# Mutations at an antibody interface with chorismate mutase

A strand arginine, paired with a glutamate from the antibody, marks this site on a Terrabacteria group chorismate mutase. The binder is an antibody Fv that also reaches nearby loops and helical residues. All structures and binding effects here are predicted by computation rather than measured at the bench.

Target sequence: MNNLRVHAVRGATTTKEDSEQEVLKETKRLLESVCDRNQITDEHQVISIFFTTTKDLQSCFPARAARKLGWTNTALMCAQEIDVEGAITKCIRIMIHYYSHLNHKPEPVYLNEAQSLRPDLNK

Starting antibody: VH: QVQLQQSGPRLVRPSQTLSLTCAISGDSVSDTEDWWSWIRQSPSRGLEWLGRTYYTDKWWNDYAVSVKSRITVNPDTSRNQFTLQLNSVTPEDTALYYCARDGGDEDRVTFYYWGQGTLVTVSS VL: QSALTQPASVSGSPGQSITISCTGTSSDIGKSDIVTWYQQHPDKAPKVLLYYVDNRLSGVSSRFSGSKSGNTASLTISGLQAEDQADYHCSSFDTGYLYVFGGGTKLTVL

Numbering is sequential along each chain, not by an antibody scheme.

## Heavy-chain D107Y

With heavy-chain D107Y, the modelled interaction gets stronger. This CDR-H3 aspartate forms a salt bridge with target R93, whereas tyrosine packs against that arginine and keeps the backbone hydrogen bond to target I88. Neighbouring heavy-chain E106 gains a salt bridge to target R118, so removing one of several adjacent acids may let another pair more effectively. The mutant becomes the running best.

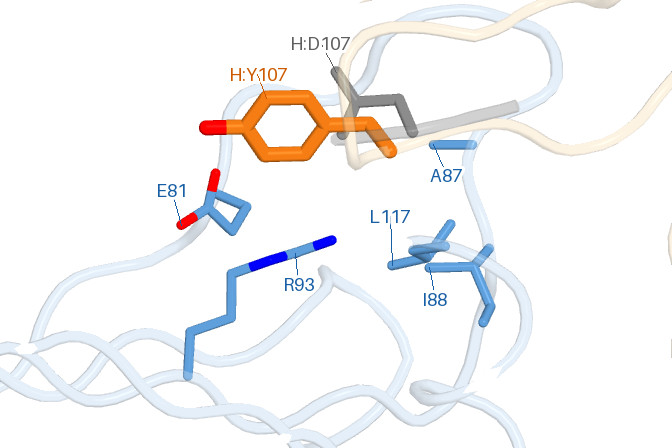
Heavy-chain D107Y near target I88 and R93, with the old side chain gray, the new one orange and target residues blue. These views use one predicted model apiece and draw its polar contacts as dashes; only those that persist from model to model count as bonds in the text.

## Heavy-chain Y54N

The heavy-chain Y54N mutant is predicted to bind far more weakly than the running best. The CDR-H2 tyrosine rests against target P119 and D120, and asparagine probably cannot replace the broad surface a ring offers to proline. The mutant has no reliable modelled placement, so its contacts are unknown.

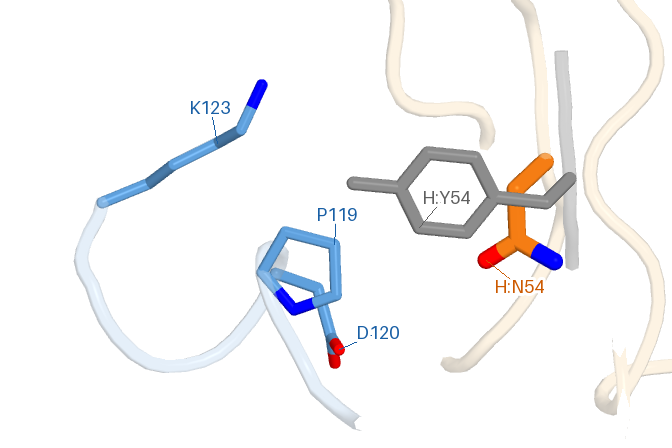
Heavy-chain Y54N beside target P119, D120 and K123.

## Light-chain Y51R and Y97P

Combining light-chain Y51R and Y97P makes the modelled interaction much weaker. Framework Y51 lies against target E85 and G86 and hydrogen-bonds to the G86 backbone, while Y97 in CDR-L3 engages target Q115 and S116. Both rings are lost, and proline may also distort its loop, but the mutant complex is too uncertain to separate these effects.

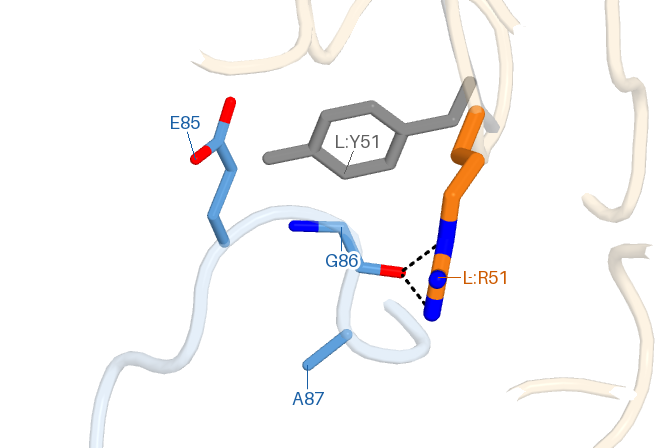
Light-chain Y51R with target E85, G86 and A87.

## Light-chain S58Y

Light-chain S58Y sharply weakens predicted binding. This CDR-L2 serine makes a backbone hydrogen bond to target E85. Tyrosine could in principle keep such a bond, which suggests that its bulk is the problem, although there is no dependable structure to confirm crowding.

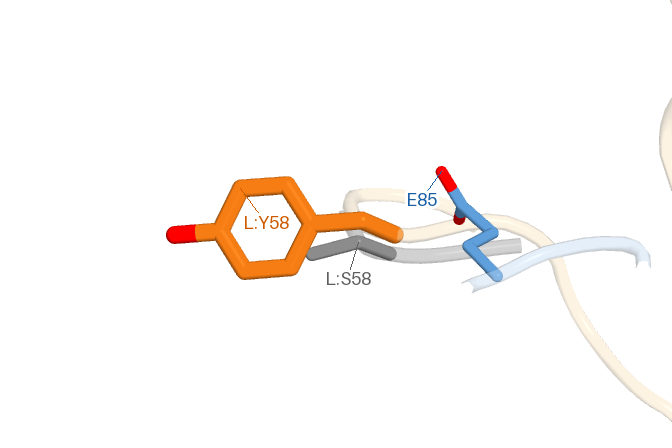
Light-chain S58Y next to target E85.

## Light-chain D33I and Y97K

The mutant carrying light-chain D33I and Y97K is predicted to bind much more weakly. Isoleucine cannot form the salt bridge from CDR-L1 to target K90, and lysine lacks the flat ring that meets target Q115 and S116. Either loss could matter, and the new contacts cannot be assigned with confidence.

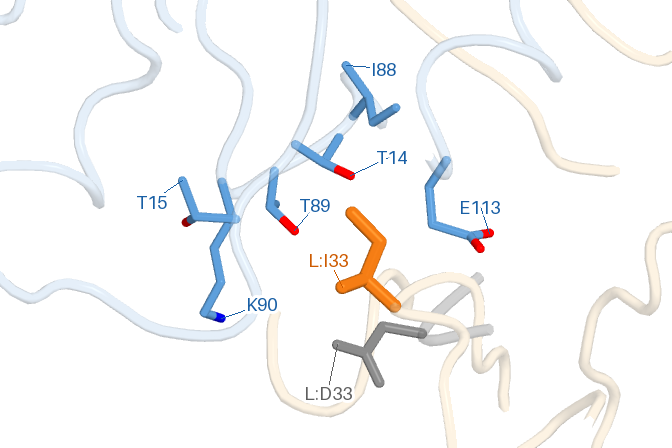
Light-chain D33I among target T89, K90 and E113.

## Heavy-chain R52L and R108I

The modelled interaction gets far weaker with heavy-chain R52L and R108I. Heavy-chain R52 only grazes target P119, while R108 in CDR-H3 sits against target G86 and A87. Losing two positive charges may be unfavourable near the target's acids, but no trustworthy structure emerges and neither mutation is tested alone. The running best still carries only heavy-chain D107Y.

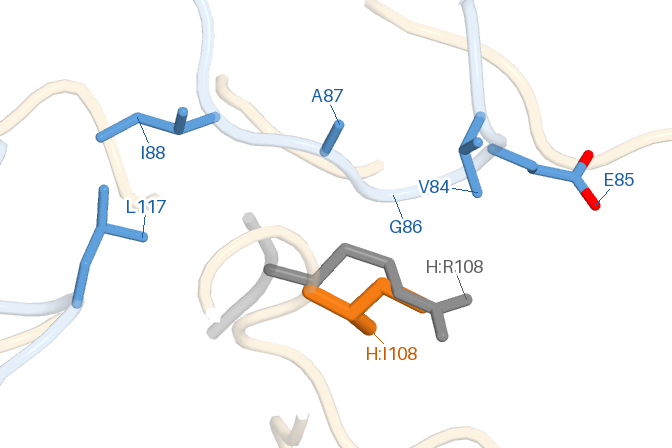
Heavy-chain R108I along target V84 to I88.

## Heavy-chain D105T and light-chain S32W

Together, heavy-chain D105T and light-chain S32W give a mutant predicted to bind more tightly. The aspartate has no stable target contact, whereas threonine touches target L117. Tryptophan replaces the serine's hydrogen bond to target E113 with packing on the same residue. Heavy-chain E106 also gains a backbone hydrogen bond to target L117, though heavy-chain Y107 loses its bond to target I88.

Burying more surface and shedding an unpaired charge could both help, and their contributions cannot be separated. Both mutations join the running best.

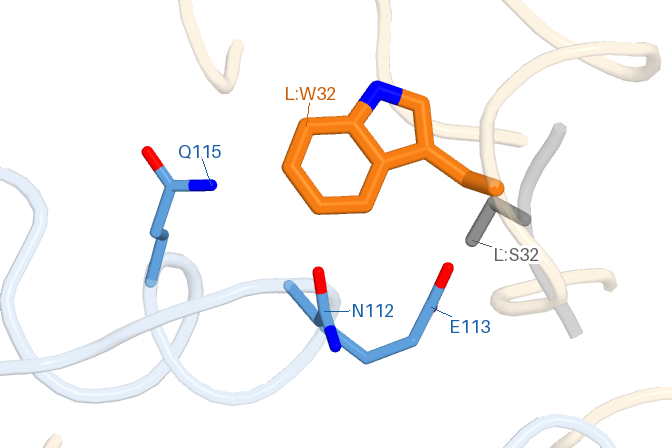
Light-chain S32W beside target N112, E113 and Q115.

## Heavy-chain E106L

Heavy-chain E106L weakens the modelled interaction. The glutamate forms salt bridges with target R10 and R118 and hydrogen-bonds to target Y110. Leucine retains only a backbone hydrogen bond to target R93. This arginine-rich patch appears to need a carboxylate, which a hydrocarbon of similar size cannot mimic, and the glutamate stays.

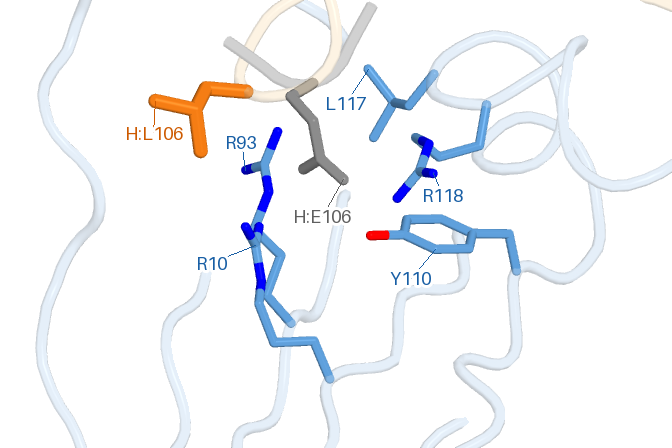
Heavy-chain E106L among target R10, R93, Y110 and R118.

## Heavy-chain Y107N and light-chain N55Q

Predicted binding is essentially unchanged by heavy-chain Y107N with light-chain N55Q. The tyrosine's contacts with target R10 and R93 give way to asparagine packing against target A87 and L117, while the longer glutamine makes fuller contact with target T89. Unless glutamine masks a loss, the benefit of heavy-chain D107Y may owe more to removing charge than to adding a ring. Neither mutation is kept.

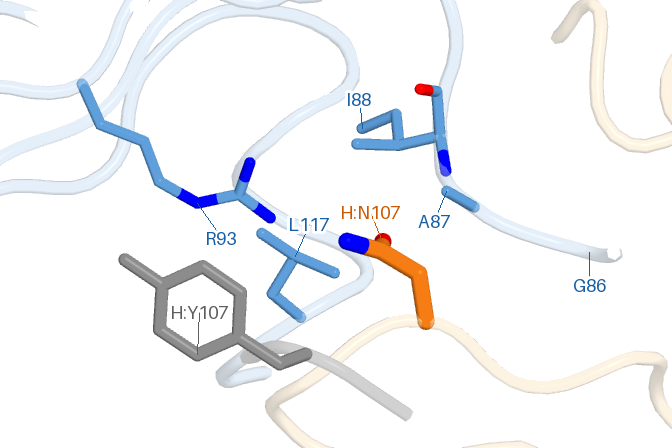
Heavy-chain Y107N near target A87, R93 and L117, with the old binder superimposed on the new pose.

## Heavy-chain T105L and light-chain Y97T

With heavy-chain T105L and light-chain Y97T, the antibody is predicted to bind more weakly. Heavy-chain position 105 shifts its packing from target L117 to R118. Light-chain Y97 by now hydrogen-bonds to target Q115 and N122 and lies against P119, whereas threonine makes no lasting contact. Its shorter reach is a plausible cause, though the leucine may contribute.

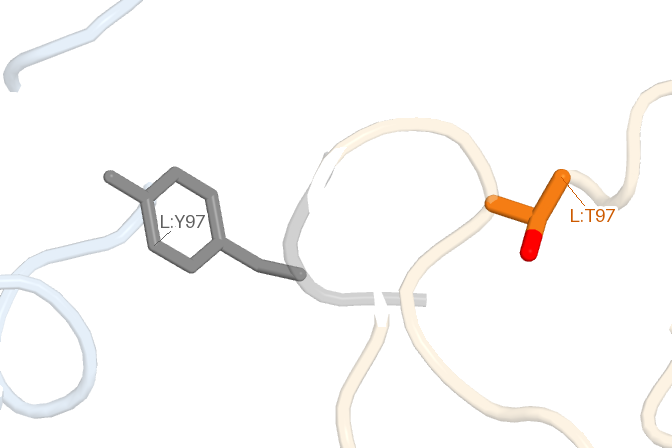
Light-chain Y97T, with the old binder superimposed on the new pose and no target residue near enough to draw.

## Heavy-chain W60K

The modelled interaction gets weaker with heavy-chain W60K. The CDR-H2 tryptophan spans target D120 and K123. Lysine forms a salt bridge with D120 but gives up that packing, and heavy-chain T56 loses its hydrogen bond to the same aspartate. The new charge pair apparently does not repay these losses.

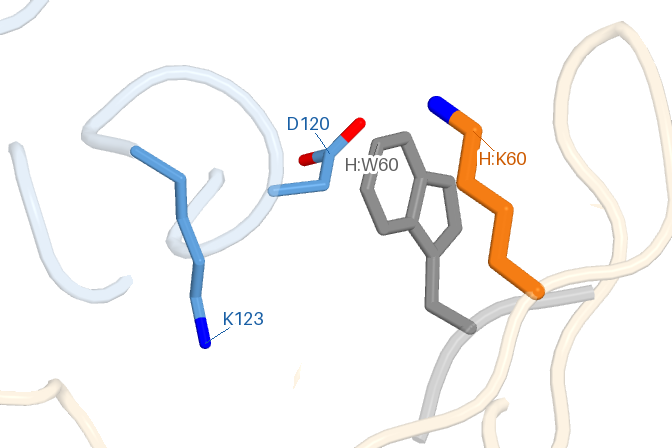
Heavy-chain W60K with target D120 and K123.

## Light-chain L57I

Light-chain L57I leaves the modelled interaction about the same. Both isomers lie against target E85, so the position seems indifferent to where the side chain branches, despite some rearranged CDR-H3 contacts. The running best keeps leucine.

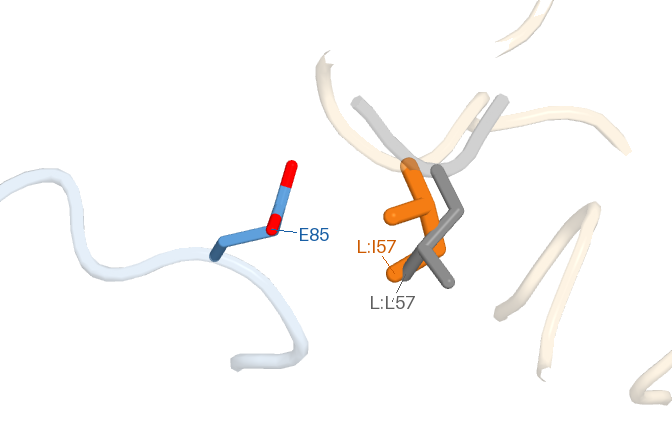
Light-chain L57I beside target E85.

## Light-chain Y52I

The light-chain Y52I mutant is predicted to bind more tightly. In CDR-L2, tyrosine contacts target A87, I88 and T89, and isoleucine keeps the latter two. Elsewhere, heavy-chain W35 regains contact with target L117, and heavy-chain E106 gains a salt bridge to target R93 while losing its hydrogen bonds to R93 and Y110. The local contacts alone do not explain the gain, but a smaller side chain may let the target loop settle better. This mutant becomes the running best.

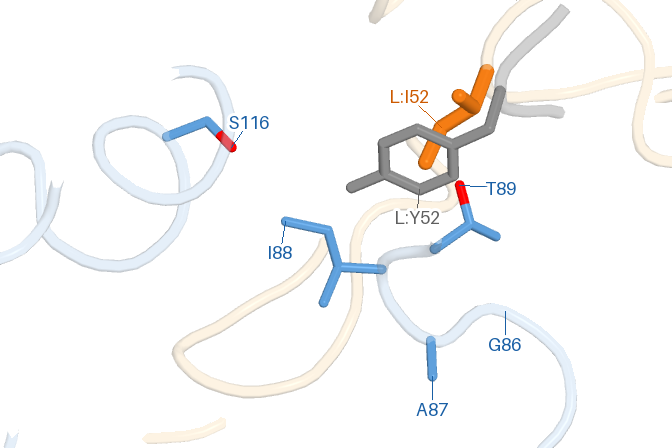
Light-chain Y52I near target A87, I88 and T89.

## Light-chain L57H

Light-chain L57H makes the modelled interaction weaker. Histidine keeps the packing against target E85 and adds a hydrogen bond to it. However, light-chain S58 loses a hydrogen bond to that glutamate, and light-chain Y51 loses one to the target A87 backbone. The polar ring may disturb its neighbours in a way that leucine and isoleucine do not.

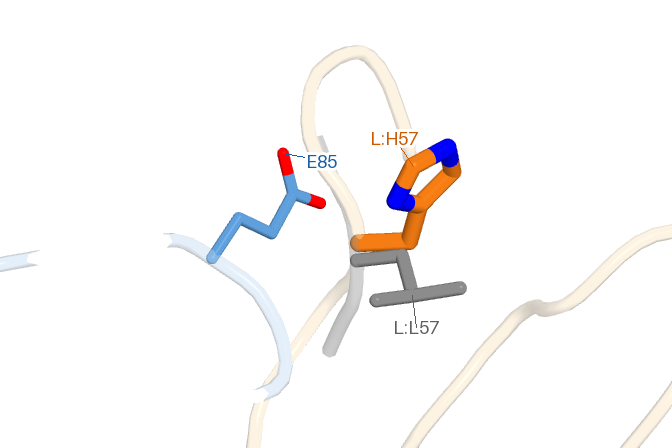
Light-chain L57H beside target E85.

## Heavy-chain D105T and D107Y with light-chain S32W and Y52I

The best design overall carries these four mutations. It has a confidently modelled interface and is predicted to bind far more tightly than the starting antibody.

Final antibody: VH: QVQLQQSGPRLVRPSQTLSLTCAISGDSVSDTEDWWSWIRQSPSRGLEWLGRTYYTDKWWNDYAVSVKSRITVNPDTSRNQFTLQLNSVTPEDTALYYCARDGGTEYRVTFYYWGQGTLVTVSS VL: QSALTQPASVSGSPGQSITISCTGTSSDIGKWDIVTWYQQHPDKAPKVLLYIVDNRLSGVSSRFSGSKSGNTASLTISGLQAEDQADYHCSSFDTGYLYVFGGGTKLTVL

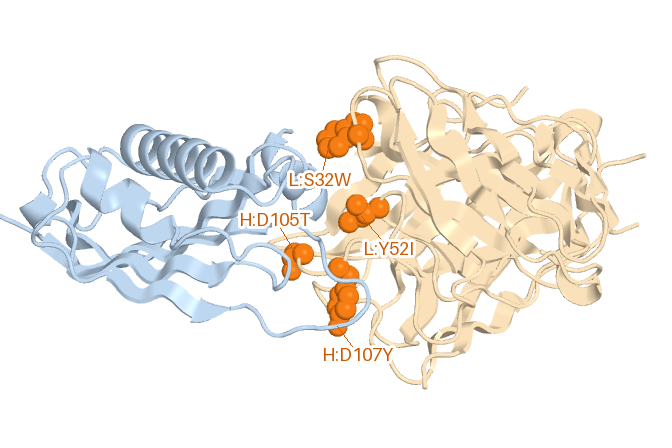
The whole final complex, with the target pale blue, the antibody pale orange and side chains that differ from the start as orange spheres.

Against this target, the predictions favor a glutamate at heavy-chain 106, facing target R10 and R93, flanked by uncharged residues such as threonine at 105 and tyrosine at 107. The target loop from E85 to T89 is held by CDR-H3 backbone hydrogen bonds and light-chain Y51, and appears to suit aliphatic side chains at light-chain 52 and 57 and a small serine at 58. Along target E113 to K123, the favored design presents aromatic rings, with the clearest support for heavy-chain Y54 and W60. Support for light-chain W32 and Y97, as for Y51, comes only from paired mutations.

The predictions argue against removing the acid at heavy-chain 106, adding bulk at light-chain 58, or trading the rings that face the helical residues for short or charged side chains. They also disfavor a new salt bridge or hydrogen bond that comes at the expense of existing packing or neighbouring bonds.